# Side-chain preferences of a minibinder against YjcF

The target is YjcF, a GNAT family acetyltransferase from Methanosarcinaceae: MEGFDEAFSVRKAVFIDEQAIPEEIEIDEMDGYATHLVLFSENEPIATGRFYEKDAKSYIGRICVLNTHRGTGLGRILMELLLQKASESGYNDIYLSSQMYARGFYQSFGFEEFGETFDDGGIEHVWMLKKSKN

The starting design is a 93-residue minibinder: MSEEERRRLEELIRRYRAYLRYLMRRVLIEGDIHYGPPSEEEKASLLREMKRRGTLRYVARRAAEREPELAEEASRRLEEVWEELVREEVKRR

The two are predicted to dock like this:
Amino acid sequence: MEGFDEAFSVRKAVFIDEQAIPEEIEIDEMDGYATHLVLFSENEPIATGRFYEKDAKSYIGRICVLNTHRGTGLGRILMELLLQKASESGYNDIYLSSQMYARGFYQSFGFEEFGETFDDGGIEHVWMLKKSKN
Amino acid sequence: MSEEERRRLEELIRRYRAYLRYLMRRVLIEGDIHYGPPSEEEKASLLREMKRRGTLRYVARRAAEREPELAEEASRRLEEVWEELVREEVKRR
């Protein structure tokens, strides 16, 4: 699984160390299937996200940026690259689950929420879908 | 309440205080990742929205499921914990 070690180093720093997510919840079975995108600065991994395919749908998730590199537009760059990568795989509809508090970020990329909100461990979430252009 | 019940309550509160802090950090860091470092007012606004959308209620329900006999007191104590955690996360000017 290429790139996972670098992706995980960023995810560990952000999700496990900073956010205190238990490691056994952070890593899941999709990590073995996913394509992991990693951004580097001066040969150090500083941002990552993943996409994977399941049941003929594309999913984006695990987006994070090291605290030392936030506020520089890397989240937007990472999303644009993830969307391009998902498009190259031949699937045009892209799904993600968003915290309700982060919807605006994804809406700026053309994602629209659908369905009912749901709790994920105490934080309200909603599914969002970006349909392809013609 | 008995001494044993007090010990059980304090352990329950300690556990769910840690869980509330974890949830607050997940929300605040997600915003930081997408939008950059939030101002103290933005942090306060996000934490208020978290409470409005039921995060504290969810955690109180989990505590009540774990210790039904302590549910009412745990819920009251977790309200106090929420306010303490907000003060820890949001610096005053």

The target site comprises a polar edge (Glu18, Gln19, Arg70), a largely nonpolar patch (Ile63 to Val65, Phe105, Tyr106), the surroundings of Tyr101, and the turn from Asp119 to Glu124. The binder's first helix spans the site, its second meets target Tyr101, and its third reaches the turn. All structures and binding effects described here come from computation rather than measurement.

## The first helix and its neighbours

In trial 1, the predicted result of isoleucine 29 to arginine with tyrosine 35 to glutamate is a large loss against the starting design. Originally, binder Ile29 rests against target Glu18 and Gln19, while binder Tyr35 touches target Phe105 and hydrogen-bonds to its backbone. The variant cannot be placed reliably, so its contacts are unknown.

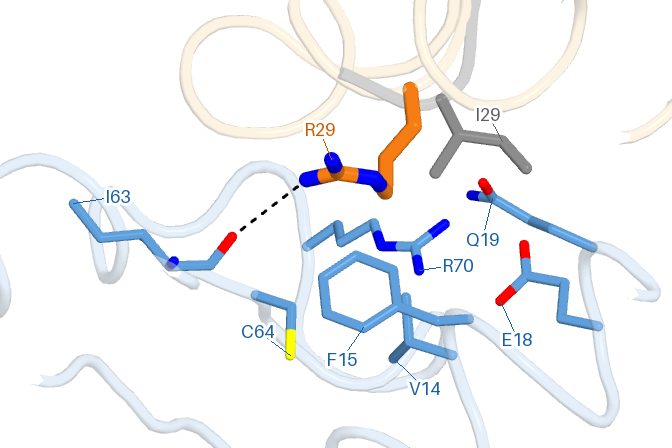
Isoleucine 29 to arginine, with the old side chain gray, the new one orange, and target residues including Glu18, Gln19 and Arg70 blue. The close-ups each come from a single predicted structure, whose polar contacts are dashed; a bond that most other predictions lack is treated as absent in the text.

In trial 2, serine 45 to alanine helps predicted binding, and the variant becomes the current lead. Neither residue makes lasting contact with the target, so contacts do not explain the gain. Alanine favors helical structure and may steady the second helix.

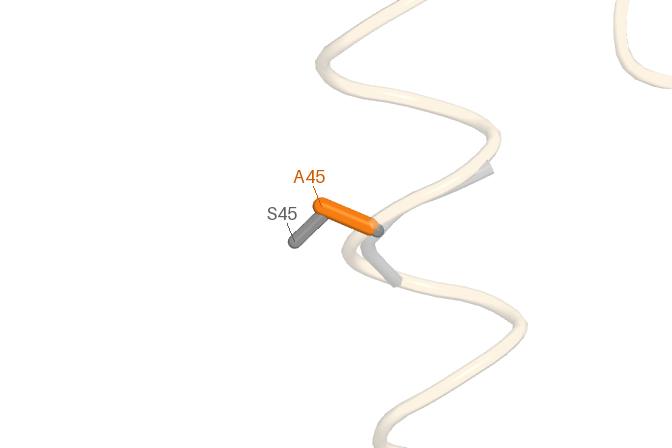
Serine 45 to alanine, with no target residue near enough to draw.

Trial 3, isoleucine 29 to threonine, appears to hurt modelled binding severely. A hydrogen bond to target Glu18 replaces packing against Glu18 and Gln19. The smaller, polar side chain probably gives up more in buried surface than its hydroxyl recovers.

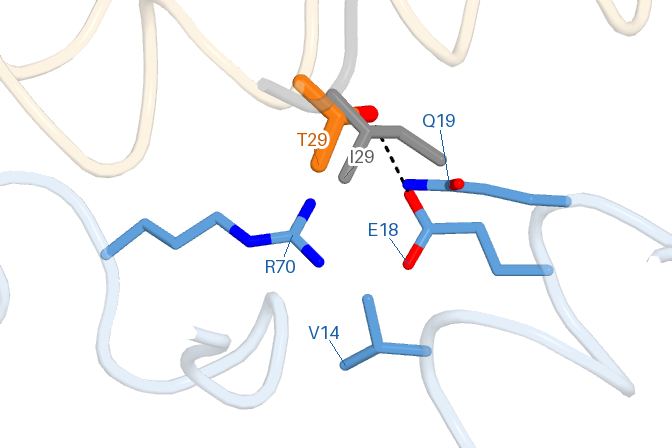
Isoleucine 29 to threonine, beside target Val14, Glu18, Gln19 and Arg70.

With proline 37 to isoleucine and leucine 46 to phenylalanine, the trial 4 variant is predicted to bind far more weakly than the current lead. Binder Ile37, in a loop, settles against target Gly71, which proline only grazes, and binder Phe46 keeps leucine's contact with target Tyr101. Binder Arg26 gains a salt bridge to target Asp120, and binder Tyr35 a hydrogen bond to the target Ala102 backbone. These additions leave the loss unexplained, although the loop may need proline's rigidity.

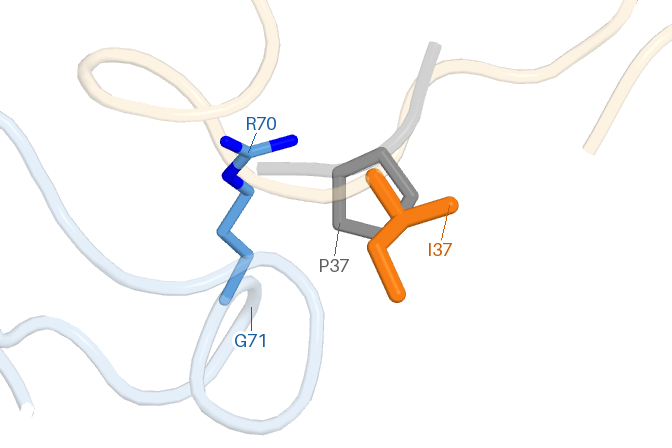
Proline 37 to isoleucine, beside target Arg70 and Gly71.

## The polar edge

Trial 5, tyrosine 22 to phenylalanine with aspartate 32 to glutamate, counts as a predicted improvement, and both first-helix substitutions are carried forward. Binder Phe22 covers target Gln19, Ala20 and Ile21 as tyrosine does, suggesting that the hydroxyl is dispensable. Binder Glu32 retains the salt bridge to target Arg70 but loses packing there and approaches the like-charged target Glu18. The contacts do not reveal which substitution helps.

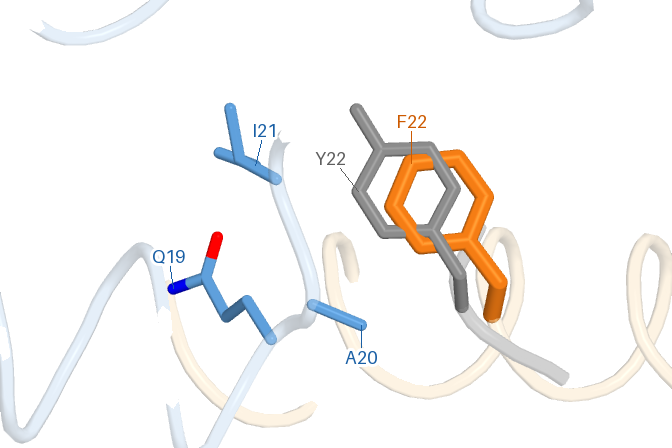
Tyrosine 22 to phenylalanine, beside target Gln19, Ala20 and Ile21.

The computed verdict on trial 6, phenylalanine 22 to histidine with isoleucine 29 to asparagine, is a large loss. Binder His22 leaves target Ala20 and Ile21, lying against Glu18 and Gln19 and hydrogen-bonding to their backbone. Binder Asn29 shifts from that pair to target Arg70, while binder Glu30 gains contact with target Ala102 and a hydrogen bond to target Tyr106. The new polar bonds apparently fail to replace nonpolar packing.

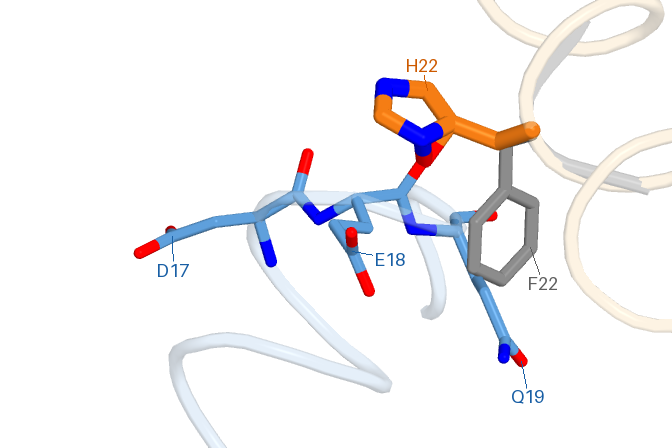
Phenylalanine 22 to histidine near target Asp17, Glu18 and Gln19, with the old binder superimposed on the new pose.

## The nonpolar patch and its flanks

In trial 7, isoleucine 33 to lysine with arginine 53 to leucine greatly hinders predicted binding. In the current lead, binder Ile33 sits against target Cys64, Val65 and Arg70, while binder Arg53 touches target Met100 and Tyr101 and forms a salt bridge with target Glu124. No dependable arrangement emerges for the variant. Burying a charge near target Arg70 or removing the salt bridge could be responsible.

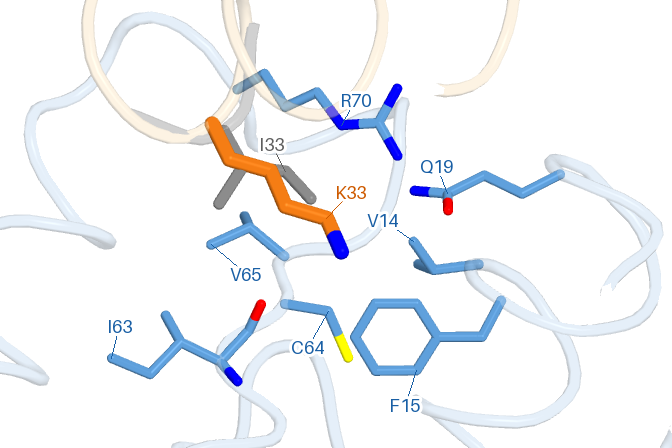
Isoleucine 33 to lysine near target Cys64, Val65 and Arg70, with the variant superimposed on the earlier pose.

Trial 8, histidine 34 to leucine, appears to strengthen modelled binding and is retained. Leucine keeps contact with target Phe105 and Tyr106 but loses histidine's hydrogen bond to Tyr106. Binder Ile33 now also reaches target Ile63, while binder Glu30 loses a hydrogen bond to target Gln99. This aromatic patch seems to reward nonpolar fit over hydrogen bonding.

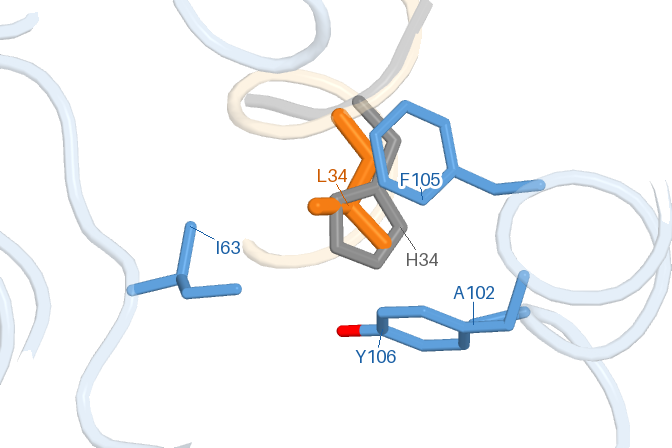
Histidine 34 to leucine, beside target Ile63, Phe105 and Tyr106.

With leucine 23 to arginine, the trial 9 variant is expected to bind more weakly than the current lead. Arginine preserves contact with target Ile123, adds Gly121, and hydrogen-bonds to the backbone of target Asp120 and Gly121. Binder Arg26 gains a hydrogen bond to target Gln19, and binder Glu32 leans on target Arg70. Stripping water from a flexible, charged side chain may outweigh these additions.

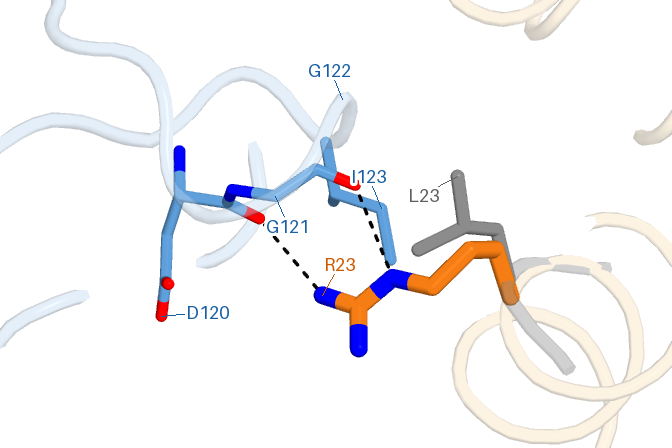
Leucine 23 to arginine, beside target Asp120 to Ile123.

For trial 10, leucine 34 to histidine with arginine 53 to histidine, the prediction is a loss. Hydrogen bonds return from binder His34 to target Tyr106 and from binder Glu30 to target Gln99. Binder His53 still touches target Met100 and Tyr101, but packing and a hydrogen bond replace the salt bridge to target Glu124. Reversing trial 8 plausibly contributes, leaving the effect of His53 uncertain.

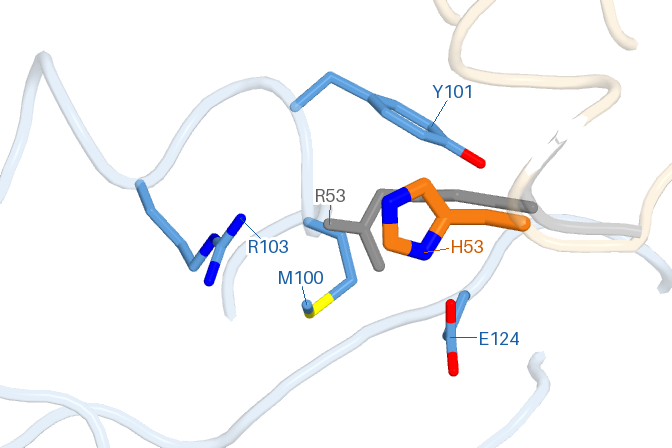
Arginine 53 to histidine, beside target Met100, Tyr101, Arg103 and Glu124.

## Between target Glu18 and Arg70

In trial 11, isoleucine 29 to arginine with tyrosine 35 to arginine yields a large computed loss. As in trial 1, the binder residues resting on target Glu18, Gln19 and Phase105 are replaced, and no trustworthy placement results. Opposite charges at binder position 35 thus fare similarly alongside Arg29.

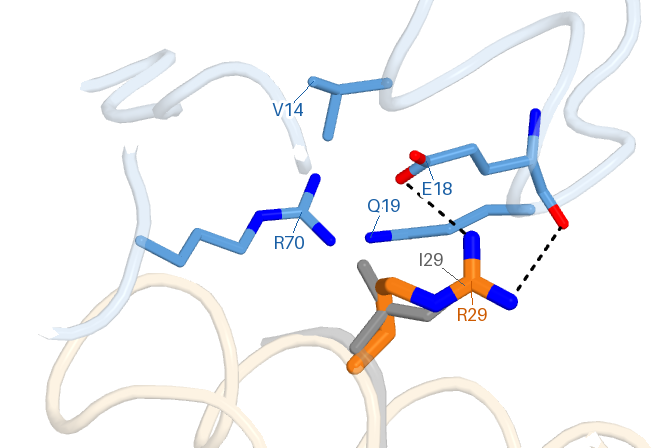
Isoleucine 29 to arginine in the double variant, beside target Glu18, Gln19 and Arg70.

Alone in trial 12, isoleucine 29 to arginine sharply hinders predicted binding. Arginine still lies against target Glu18 and Gln19 but brings positive charge near target Arg70, which binder Glu32 now presses against. Repulsion may contribute, but neutral threonine also fares badly, so losing isoleucine's nonpolar bulk is the likelier common cause.

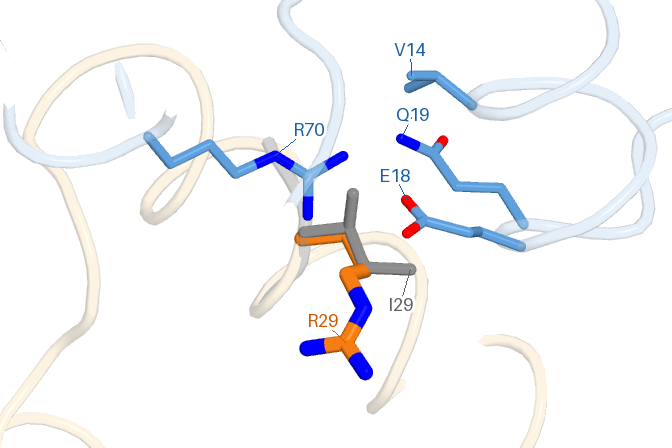
Isoleucine 29 to arginine alone, beside target Glu18, Gln19 and Arg70.

## The turn and the aromatic surfaces

Trial 13, tyrosine 58 to glycine, appears neutral for modelled binding and is not retained. This third-helix position loses contact with target Asp119, Gly121 and Gly122, and binder Tyr19 and Thr55 lose their hydrogen bonds to the turn. New bonds from binder Arg26 to the backbone of target Asp120 and Gly121 may compensate.

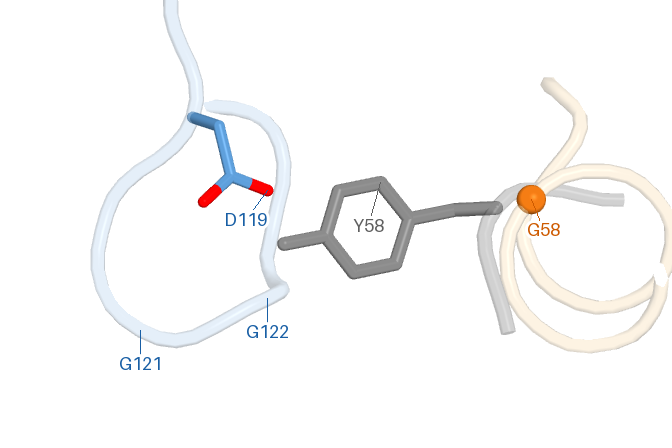
Tyrosine 58 to glycine, beside target Asp119, Gly121 and Gly122.

With phenylalanine 22 to tyrosine and leucine 34 to tryptophan, the trial 14 variant is predicted to bind less tightly than the current lead. Binder Tyr22 keeps only target Ile21. Binder Trp34 extends beyond target Phe105 and Tyr106 to Ile63 and Gly75, and binder Glu30 gains hydrogen bonds to target Gln99 and Tyr106. Binder Ile33 loses target Ile63, suggesting crowding by tryptophan, although neither substitution is isolated.

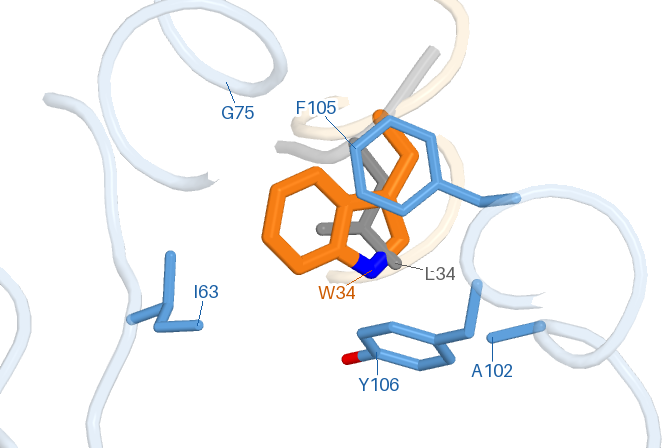
Leucine 34 to tryptophan, beside target Ile63, Gly75, Phe105 and Tyr106.

Trial 15, leucine 46 to glutamine with arginine 53 to asparagine, counts as a major predicted setback. Binder Gln46 still touches target Tyr101, but binder Val27, Met50 and Asn53 no longer do. Asn53 meets target Met100 and Glu124 without a salt bridge. New contacts from binder Arg26, Glu30 and Tyr35 to target Ile21, Gln99 and Tyr101, respectively, apparently cannot compensate.

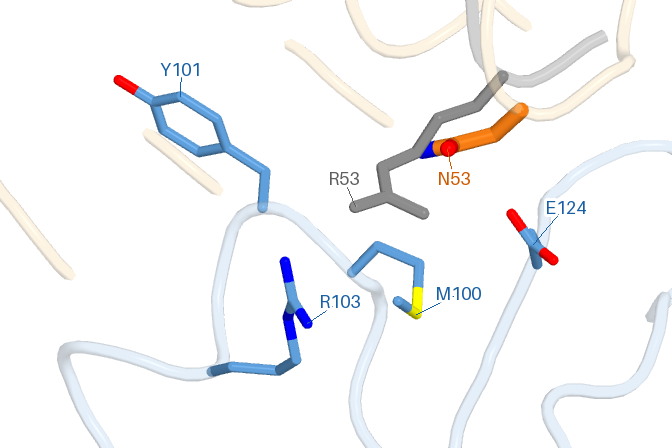
Arginine 53 to asparagine, beside target Met100, Tyr101 and Glu124.

The computed result of trial 16, leucine 46 to isoleucine, is essentially no change, and the current lead stands. Isoleucine lacks leucine's stable contact with target Tyr101, suggesting that this contact contributes little.

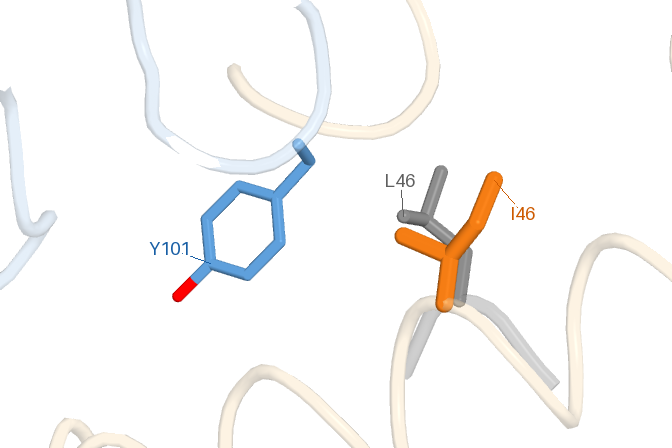
Leucine 46 to isoleucine, beside target Tyr101.

## The interface as a whole

The best design combines serine 45 to alanine, tyrosine 22 to phenylalanine, aspartate 32 to glutamate and histidine 34 to leucine, and is predicted to bind far better than the start: MSEEERRRLEELIRRYRAYLRFLMRRVLIEGEILYGPPSEEEKAALLREMKRRGTLRYVARRAAEREPELAEEASRRLEEVWEELVREEVKRR

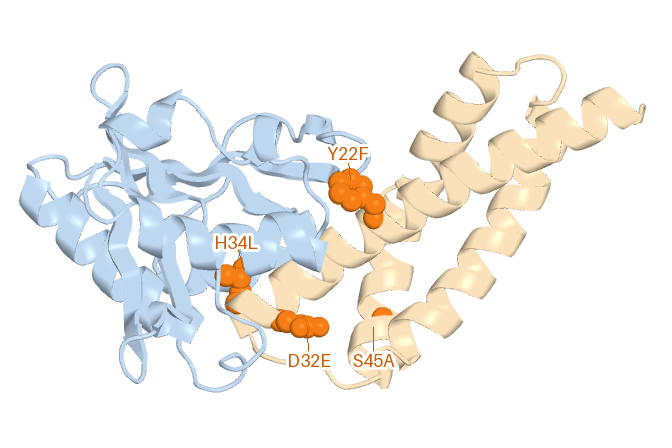
The final complex, with the target pale blue, the binder pale orange and the substituted side chains as orange spheres.

The predictions favor a nonpolar face on the binder's first helix: Ile29 against target Glu18 and Gln19, Leu34 against target Phe105 and Tyr106, and Leu23 against target Ile123. Single substitutions support each, as well as binder Ala45 away from the interface.

Paired substitutions give less certain support for binder Phe22 over target Ala20 and Ile21, nonpolar Ile33 against target Cys64 and Val65, and aromatic Tyr35 on target Phe105. The same applies to salt bridges from binder Glu32 to target Arg70 and from binder Arg53 to target Glu124. The contacts of binder Leu46 and Tyr58 appear individually dispensable.

The predictions disfavor polar or charged replacements on the nonpolar face, above all at binder position 29, even when they add hydrogen bonds.